# Sequence changes in a nanobody designed against an archaeal plasmid stabilization protein

The starting design was a 122-residue nanobody (VHH), modelled against a strand and the adjoining helices of a plasmid stabilization protein from Archaea.

Target sequence: MYKLLIRVKLSKELRKLNKKNHVLFEAIFKKADEICINPQHYKNLNYPLNKYKRVHIDSNFVLCFSVDEKAQTVTLVKLAHHKDAY

Starting nanobody: QLQLVESGGGLVQPGGSLRLSCEASGFDFRFFKMGWYRQAPGKQRELVAFITVGGSTNYADSVKGRFTISRDNAKNTVYLQMNSLRPEDTAIYYCATYGGVVEDDGEAQDYWGKGTPVTVSS

Here is the predicted structure of the unmutated complex.
């Protein structure tokens, strides 16, 4: 199981989310567990974001992450709403 | 400054129970996967149980059904409830982090407590 890292900026957003939308918070970290079991399951994005991967949390949100195979780490980078294109 | 402090160890007879606690200070541990490890004399340290940020748990086969890991994020504390203890559970028990929060290009370090001894003997 890969080591889970979270960028500090995202962790601040997730702390607020836990208070305001705990269901989404739990869904994000349940997905993070799935990602860490088999991160190779997820495809890389196209250039220029090709070092990143993404996954849908629900119909409204996308979680962006990276995988370092040498270090055996998954880094959660960004959470974006579908309508905001990020 | 960053510390993990284990407590709750001691001497107990076979079949008994203990509850270990691990309190974190100097960091916000809600974003850390937390684990309990143990090391018996002359053996390598082994994973006993872990609990993820999302609350998923995993147990070594040797402790399944007897041990329960849990966490209280408001108290920055992780617990190990140990039931039906056996002499082979005798070890020093360590709390540790795995992963965490990083700056853009930073690396997370795993933090370890000093350990709490558990002895199970008749």
């Amino acid at each position: 199981m890969y080591k889970l890292l979270i960028r500090v900026k995202l962790s601040k957003e997730l702390r607020k989310l836990n208070k305001k939308n705990h269901v989404l918070f739990e869904a994000i970290f349940k997905k993070a567990d799935e990602i860490c079991i088999n991160p190779q399951h997820y495809k890389n994005l196209n250039y220029p974001l090709n070092k990143y991967k993404r996954v849908h949390i629900d119909s409204n949100f996308v979680l962006c992450f990276s995988v370092d195979e040498k270090a055996q780490t998954v880094t959660l980078v960004k959470l974006a709403h579908h309508k905001d294109a990020y | 400054q960053l510390q993990l402090v284990e407590s709750g160890g001691g001497l107990v007879q076979p079949g008994g129970s203990l509850r270990l606690s691990c309190e974190a200070s100097g960091f916000d541990f809600r974003f850390f996967k937390m684990g309990w490890y143990r090391q018996a004399p002359g053996k390598q340290r082994e994973l006993v149980a872990f609990i993820t940020v999302g609350g998923s748990t995993n147990y070594a086969d040797s402790v399944k059904g007897r041990f329960t890991i849990s966490r209280d994020n408001a108290k920055n504390t992780v617990y190990l409830q140990m039931n039906s203890l056996r002499p082979e559970d005798t070890a020093i028990y360590y709390c540790a982090t795995y992963g965490g929060v990083v700056e853009d290009d930073g690396e997370a370090q795993d933090y370890w407590g000093k350990g709490t001894p558990v002895t199970v003997s008749s």

Residues are numbered sequentially along each chain, not by an antibody scheme. The nanobody's CDR3 ran alongside the target strand, where Gly100 and Val102 formed backbone hydrogen bonds with target Leu4, Ile6 and Val8. In CDR1, Phe31 sat in a largely hydrophobic pocket, while CDR2 met target Met1, Phe29 and Asp33. Salt bridges joined binder Asp28 to target Arg15 and binder Asp110 to target Lys3.

All structures were computed, and every effect comes from comparing predicted interfaces, not from measurement. Each mutant was made from, and judged against, the best design so far, called the incumbent.

## Gly54Ala + Glu103Asp

In the binder, Gly54 of CDR2 grazed target Phe29, and Glu103 of CDR3 rested against target Val8. Predicted affinity was essentially unchanged, so the starting design stayed. Ala54 reached target Lys30, while the shorter Asp103 only brushed target Arg7 and Val8. A small gain may have offset a small loss, or neither mattered.

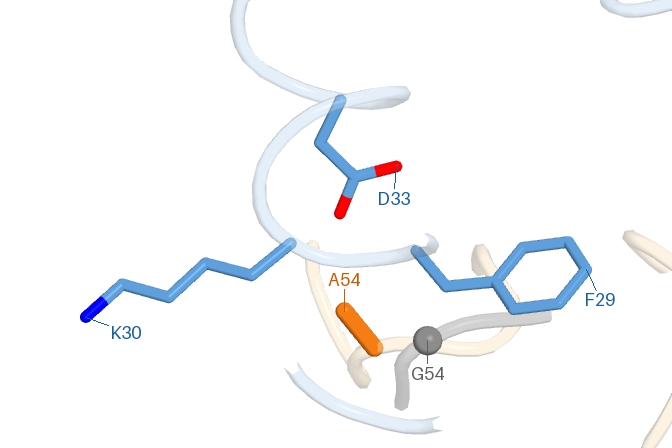
Gly54Ala near target Phe29, Lys30 and Asp33, with the old residue in gray, the new in orange and the target's in blue. The close-ups each come from a single predicted structure, whose polar contacts are dashed; only those that persist from model to model count as bonds in the text.

## Arg30Ile + Ser56Asn

Arg30 in CDR1 lay at the fringe of target Arg15 and Asn18, and Ser56 in CDR2 hydrogen-bonded to target Asp33. Predicted affinity increased greatly, and this mutant became the incumbent. Ile30 kept the light contacts and added one with target Phe25, while Asn56 preserved the hydrogen bond. Removing a positive charge beside a target arginine and offering a nonpolar group to an aromatic ring could both have helped, although this comparison did not separate the two changes.

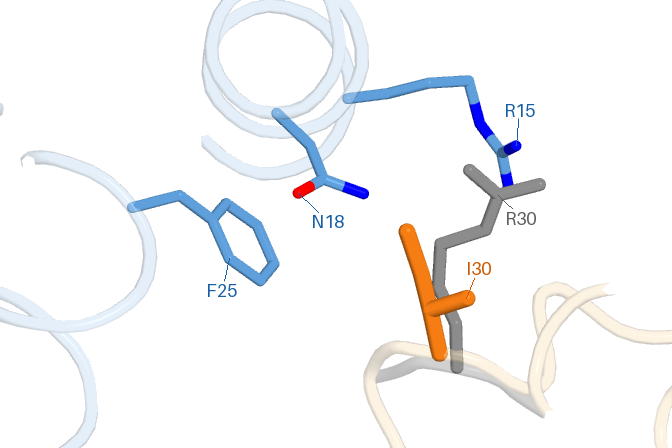
Arg30Ile beside target Arg15, Asn18 and Phe25.

## Tyr98Gly + Glu107Val

Within CDR3, Tyr98 leaned on target Lys3, whereas Glu107 had no persistent partner on the target. The pair increased predicted affinity and was carried forward. Neither new residue made steady contact, so the contacts did not explain the gain, though the tyrosine's packing was evidently dispensable.

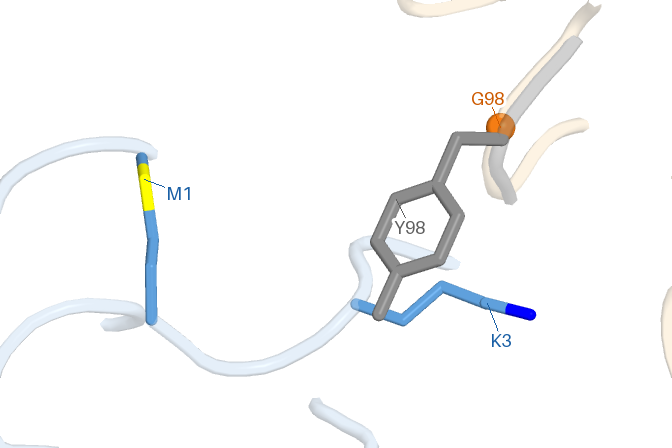
Tyr98Gly with target Met1 and Lys3.

## Phe32Tyr + Asn56Ser

Phe32 in CDR1 made no lasting target contact, and Asn56 both touched and hydrogen-bonded to target Asp33. Predicted affinity held level, and the incumbent was retained. Tyr32 found no partner, and Ser56 kept the hydrogen bond, suggesting that either small polar residue could serve at position 56.

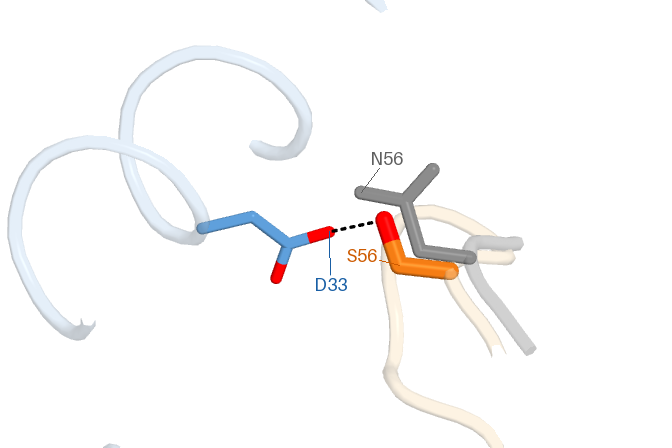
Asn56Ser next to target Asp33.

## Asn56Ser + Asp105Gly

The same reversion opposite target Asp33 was combined with a change at Asp105, a CDR3 residue without steady target contact. No appreciable shift in predicted affinity followed, and neither change was kept. Ser56 again made the hydrogen bond, and Gly105 did not engage the target. These neutral reversions pointed indirectly to Ile30 as the likelier source of the earlier large gain.

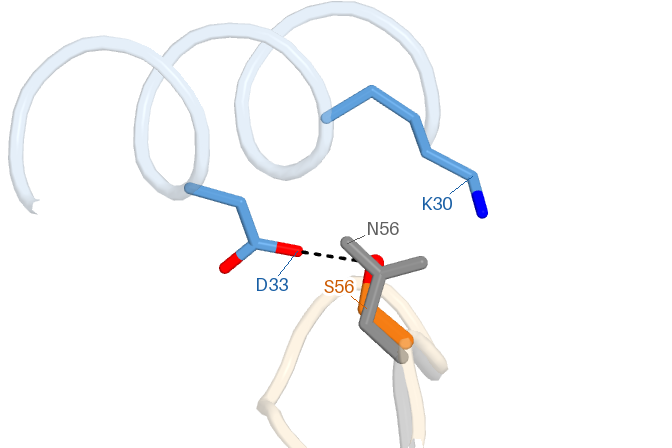
Asn56Ser with target Lys30 and Asp33.

## Phe31Trp + Gly99Tyr

Binder Phe31 was enclosed by target Ile6, Ser11, Leu14, Arg15, Phe25 and Phe29, and Gly99 in CDR3 skimmed target Lys3, Leu4 and Leu5. Predicted affinity decreased sharply, and the mutant was discarded. It could not be placed reliably on the target, leaving its contacts unknown. Tryptophan may have overfilled the pocket, or tyrosine may have crowded the strand.

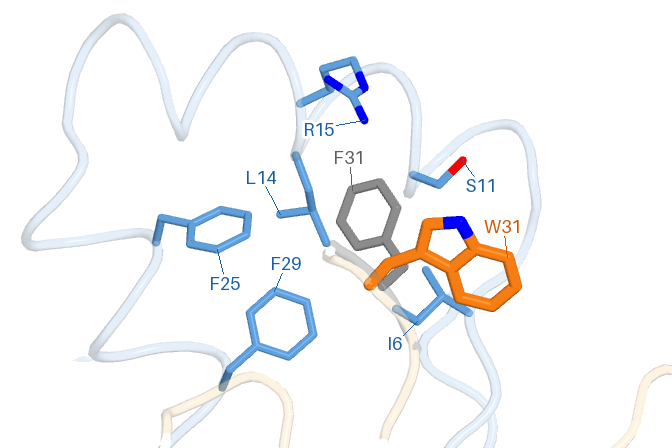
Phe31Trp, overlaid on the incumbent's pose, among target Ile6, Ser11, Leu14, Arg15, Phe25 and Phe29.

## Gly99Asn + Asp104Thr

Both original CDR3 residues touched the target strand lightly, Gly99 at target Lys3 to Leu5 and Asp104 at target Arg7. A large decrease in predicted affinity left the incumbent in place. No dependable binding geometry emerged. Since both replacements of Gly99 accompanied large losses, the loop may need glycine's small size or backbone freedom there, but neither was tested alone.

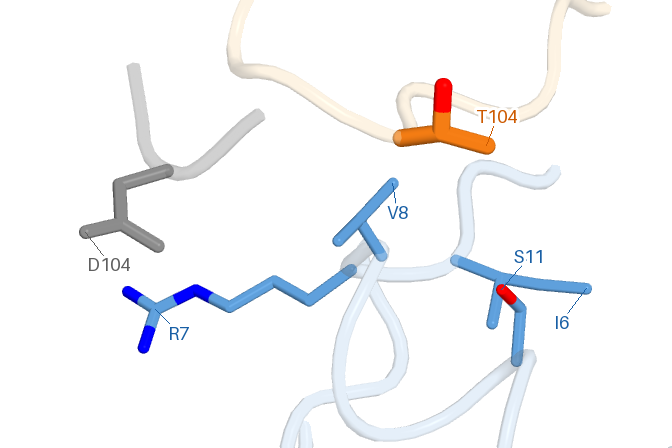
Asp104Thr, superposed on the incumbent's pose, near target Ile6, Arg7, Val8 and Ser11.

## Asp28Trp + Gly100Met

Binder Asp28 formed the salt bridge with target Arg15, and Gly100 paired its backbone with target Leu4 and Ile6. Together the changes greatly decreased predicted affinity and were dropped. The arrangement of the complex became uncertain. Tryptophan cannot form a salt bridge, and a side chain at position 100 might hold the paired backbones apart.

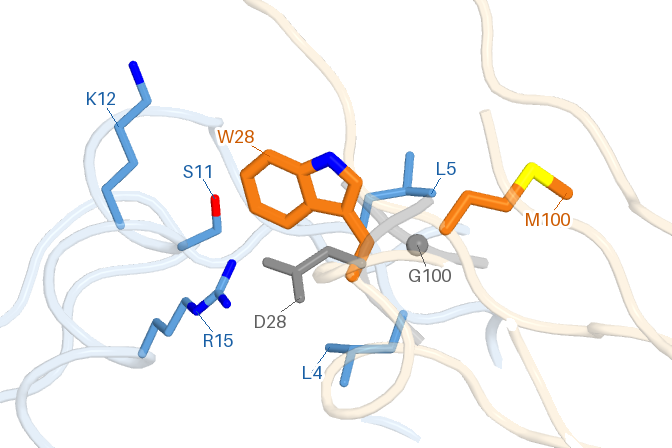
Gly100Met and Asp28Trp with target Leu4, Leu5, Ser11, Lys12 and Arg15.

## Val101Met + Glu103Val

In the incumbent's CDR3, Val101 nestled against target Val8 and Ser11, while Glu103 only grazed that valine. Predicted affinity decreased steeply, so the incumbent stood. Met101 and Val103 each made backbone hydrogen bonds with target Ile6, Val103 met target Leu5, and binder Val53 gained contact with target Phe25. The strand pairing appeared to have slipped into a less favorable register, a reminder that new contacts need not mean a better interface.

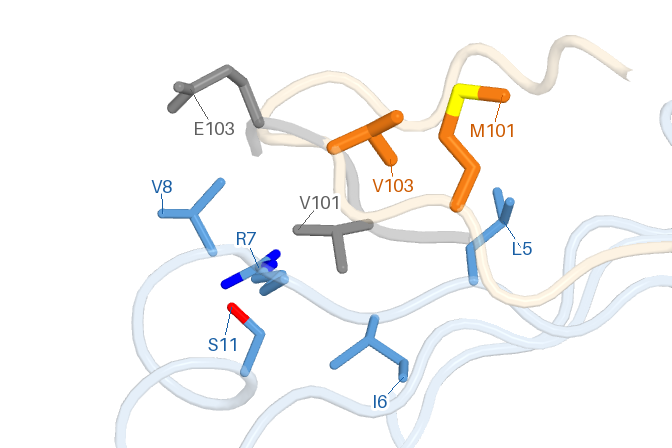
Val101Met and Glu103Val along target Leu5, Ile6, Arg7, Val8 and Ser11.

## Phe32Tyr + Gln109Glu

Neither Phe32 in CDR1 nor Gln109 in CDR3 consistently touched the target. Predicted affinity increased, making this mutant the new incumbent. The replacements also lacked steady contacts, so no direct interaction accounted for the result. Phe32Tyr had appeared in a neutral pair, which hinted at a role for Glu109, perhaps through long-range attraction to the lysine-rich target, but that change was not isolated.

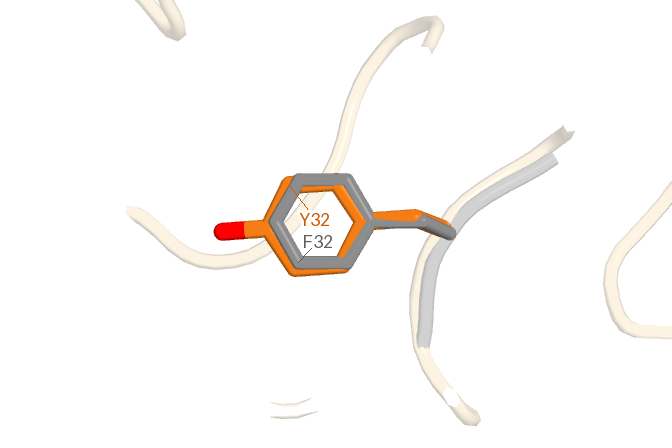
Phe32Tyr, with no target residue near enough to be drawn.

## Val53Leu + Gly100Met

Val53 in CDR2 lay against target Phe29, and Gly100 was bonded to the backbone of target Leu4 and Ile6. The mutant showed a large decrease in predicted affinity and was set aside. Its position on the target could not be established. Methionine at position 100 was again a plausible cause, although the longer leucine may have contributed.

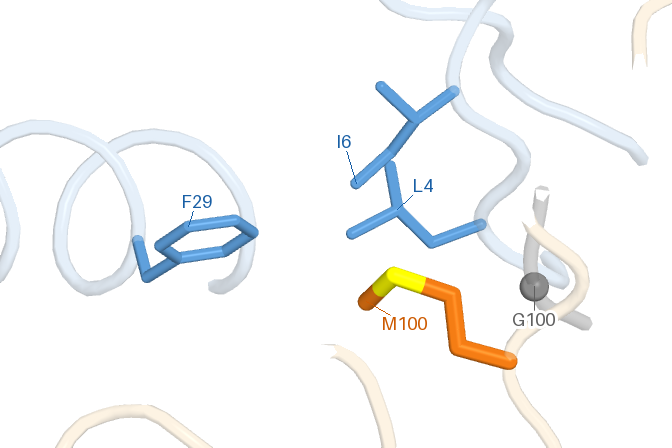
Gly100Met with target Leu4, Ile6 and Phe29.

## Gly54Tyr + Gly100Ile

Binder Gly54 bordered target Phe29 and Asp33, while Gly100 paired with the target strand. Predicted affinity decreased greatly, and neither change was adopted. Tyr54 spread across target Glu26, Phe29, Lys30 and Asp33, hydrogen-bonding to the last. Binder Lys33 gained a salt bridge to target Asp33, and binder Val53 reached target Phe25.

However, Ile100 lost the backbone bonds and merely brushed target Leu4, while binder Phe50 and Thr52 let go of target Met1 and Asp33, respectively. The nanobody seemed to have shifted toward the helix, where added packing did not make up for the lost pairing.

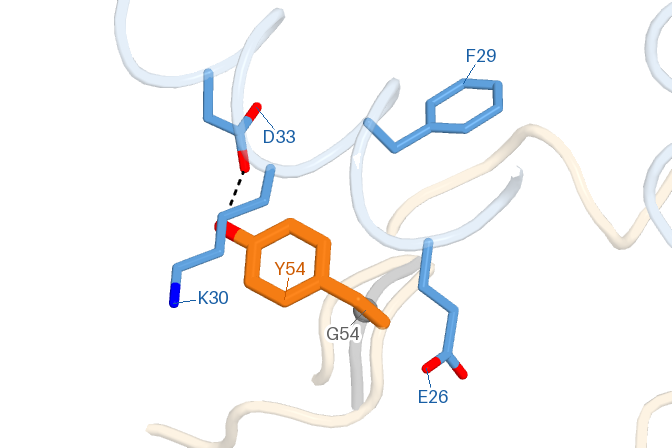
Gly54Tyr against target Glu26, Phe29, Lys30 and Asp33, with the incumbent laid onto the mutant's pose.

## Phe31Leu + Asp110Tyr

Binder Phe31 filled the hydrophobic pocket, and Asp110 in CDR3 formed the salt bridge with target Lys3. The outcome was a steep decrease in predicted affinity, and the incumbent remained. Leu31 still reached target Ser11, Phe25 and Phe29, but no longer packed against target Ile6, Leu14 or Arg15. Tyr110 touched and hydrogen-bonded to the lysine without matching its charge. An underfilled pocket, the missing salt bridge or both probably outweighed new contacts from binder Ile30 to target Asn18 and binder Val53 to target Phe25.

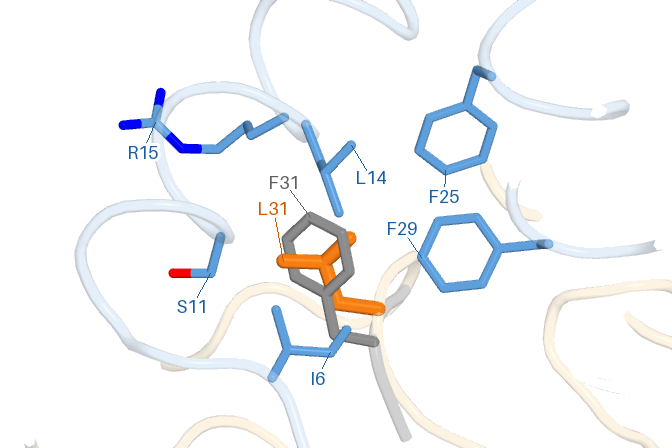
Phe31Leu among target Ile6, Ser11, Leu14, Arg15, Phe25 and Phe29.

## Asp104Tyr + Asp110Arg

Both binder aspartates faced basic residues, Asp104 loosely at target Arg7 and Asp110 in its bridge to target Lys3. Replacing them sharply decreased predicted affinity, and the pair was rejected. No trustworthy model of the complex resulted. Removing two negative charges and adding a positive one probably suited this basic strand poorly.

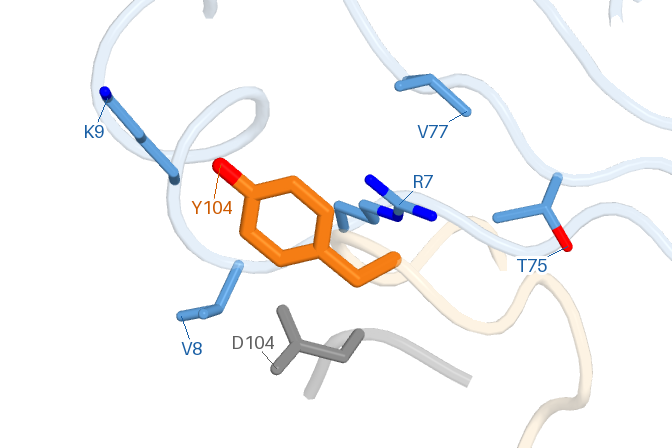
Asp104Tyr, overlaid on the incumbent's pose, near target Arg7, Val8, Lys9, Thr75 and Val77.

## Val101Trp + Val102Phe

Binder Val101 contacted target Val8 and Ser11, while Val102 rested on target Leu5 and paired with the backbone of target Ile6 and Val8. Predicted affinity decreased by a wide margin, so both valines stayed. The mutant had no well-defined placement. Compact, β-branched valines favor an extended backbone, and the aromatic rings may have been too bulky for such close pairing.

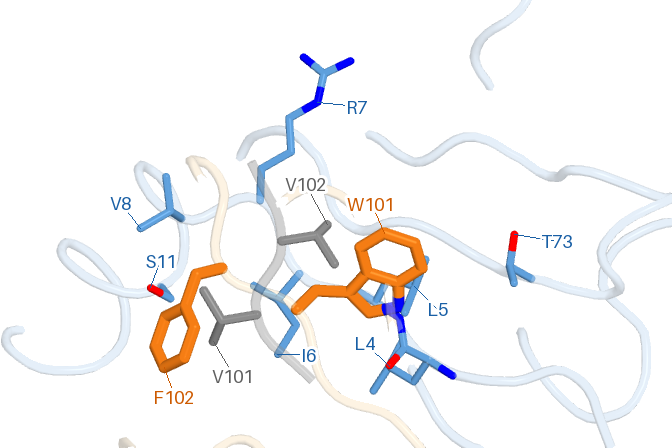
Val101Trp and Val102Phe, superposed on the incumbent's pose, with target Leu4 to Val8, Ser11 and Thr73.

## Val101Gly + Val107Glu

This mutant removed the Val101 side chain from beside target Val8 and Ser11 and reverted binder Val107, which had no regular target contact. Predicted affinity decreased, though less than with the other Val101 mutants, and the incumbent was kept. Gly101 took over Gly100's backbone bonds to target Leu4 and Ile6, and Val102 moved onto target Val8 and Ser11. Binder Glu107 grazed target Leu5, the backbone of binder Gly54 bonded to target Lys30, and binder Phe50 left target Met1. The loop had apparently slid by one residue, rebuilding a glycine–valine unit that may have limited the loss.

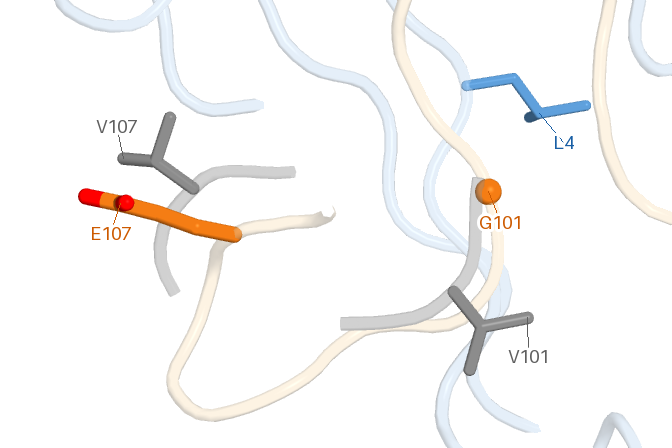
Val101Gly and Val107Glu with target Leu4, the incumbent being laid onto the mutant's pose.

## Glu103Val + Asp105Leu

In CDR3, Glu103 and Asp105 made only glancing contact with target Val8 and Arg7, respectively. Predicted affinity decreased greatly, and the changes were not retained. The complex could not be modelled with confidence. Such light contacts did not explain the loss, but these acidic residues may have complemented the target's charge or helped shape the loop.

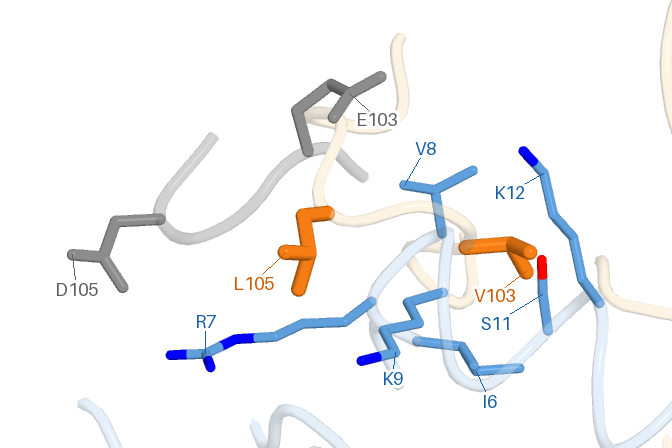
Glu103Val and Asp105Leu, overlaid on the incumbent's pose, near target Ile6 to Lys9, Ser11 and Lys12.

## Arg30Ile + Phe32Tyr + Ser56Asn + Tyr98Gly + Glu107Val + Gln109Glu

The best design combined these six changes. Its predicted affinity was greatly increased over the start, and its interface was modelled with confidence, with binder Ile30 now packed against target Phe25.

Final nanobody: QLQLVESGGGLVQPGGSLRLSCEASGFDFIFYKMGWYRQAPGKQRELVAFITVGGNTNYADSVKGRFTISRDNAKNTVYLQMNSLRPEDTAIYYCATGGGVVEDDGVAEDYWGKGTPVTVSS

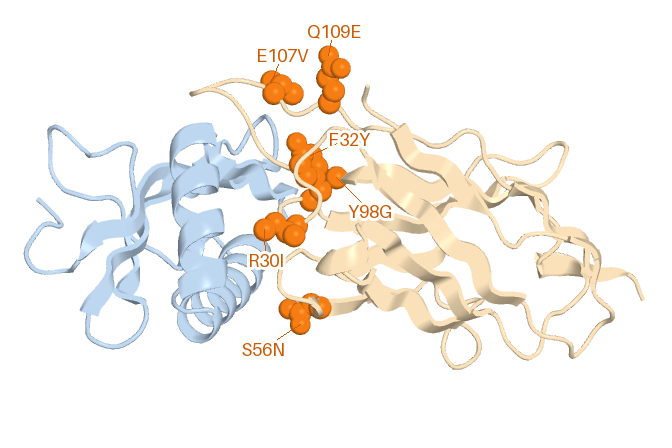
The final complex, with the target in pale blue, the nanobody in pale orange and side chains that differ from the start as orange spheres.

The predictions favor a binder whose CDR3 pairs with the target backbone from Leu4 to Val8, using glycines at binder positions 99 and 100 and compact valines at 101 and 102. They favor phenylalanine at binder position 31 for the pocket, supported by nonpolar Ile30, Phe50 and Val53 against target Phe25, Met1 and Phe29, respectively. Small hydrogen-bonding side chains at binder positions 52 and 56 suit target Asp33, and aspartates at 28 and 110 suit target Arg15 and Lys3.

They disfavor bulk along the paired segment, changes that shift its register, a larger or smaller residue in the pocket, and loss of the salt bridges or the acidic character of binder positions 103 to 105. Because changes were always made in pairs, these preferences for individual positions remain inferences.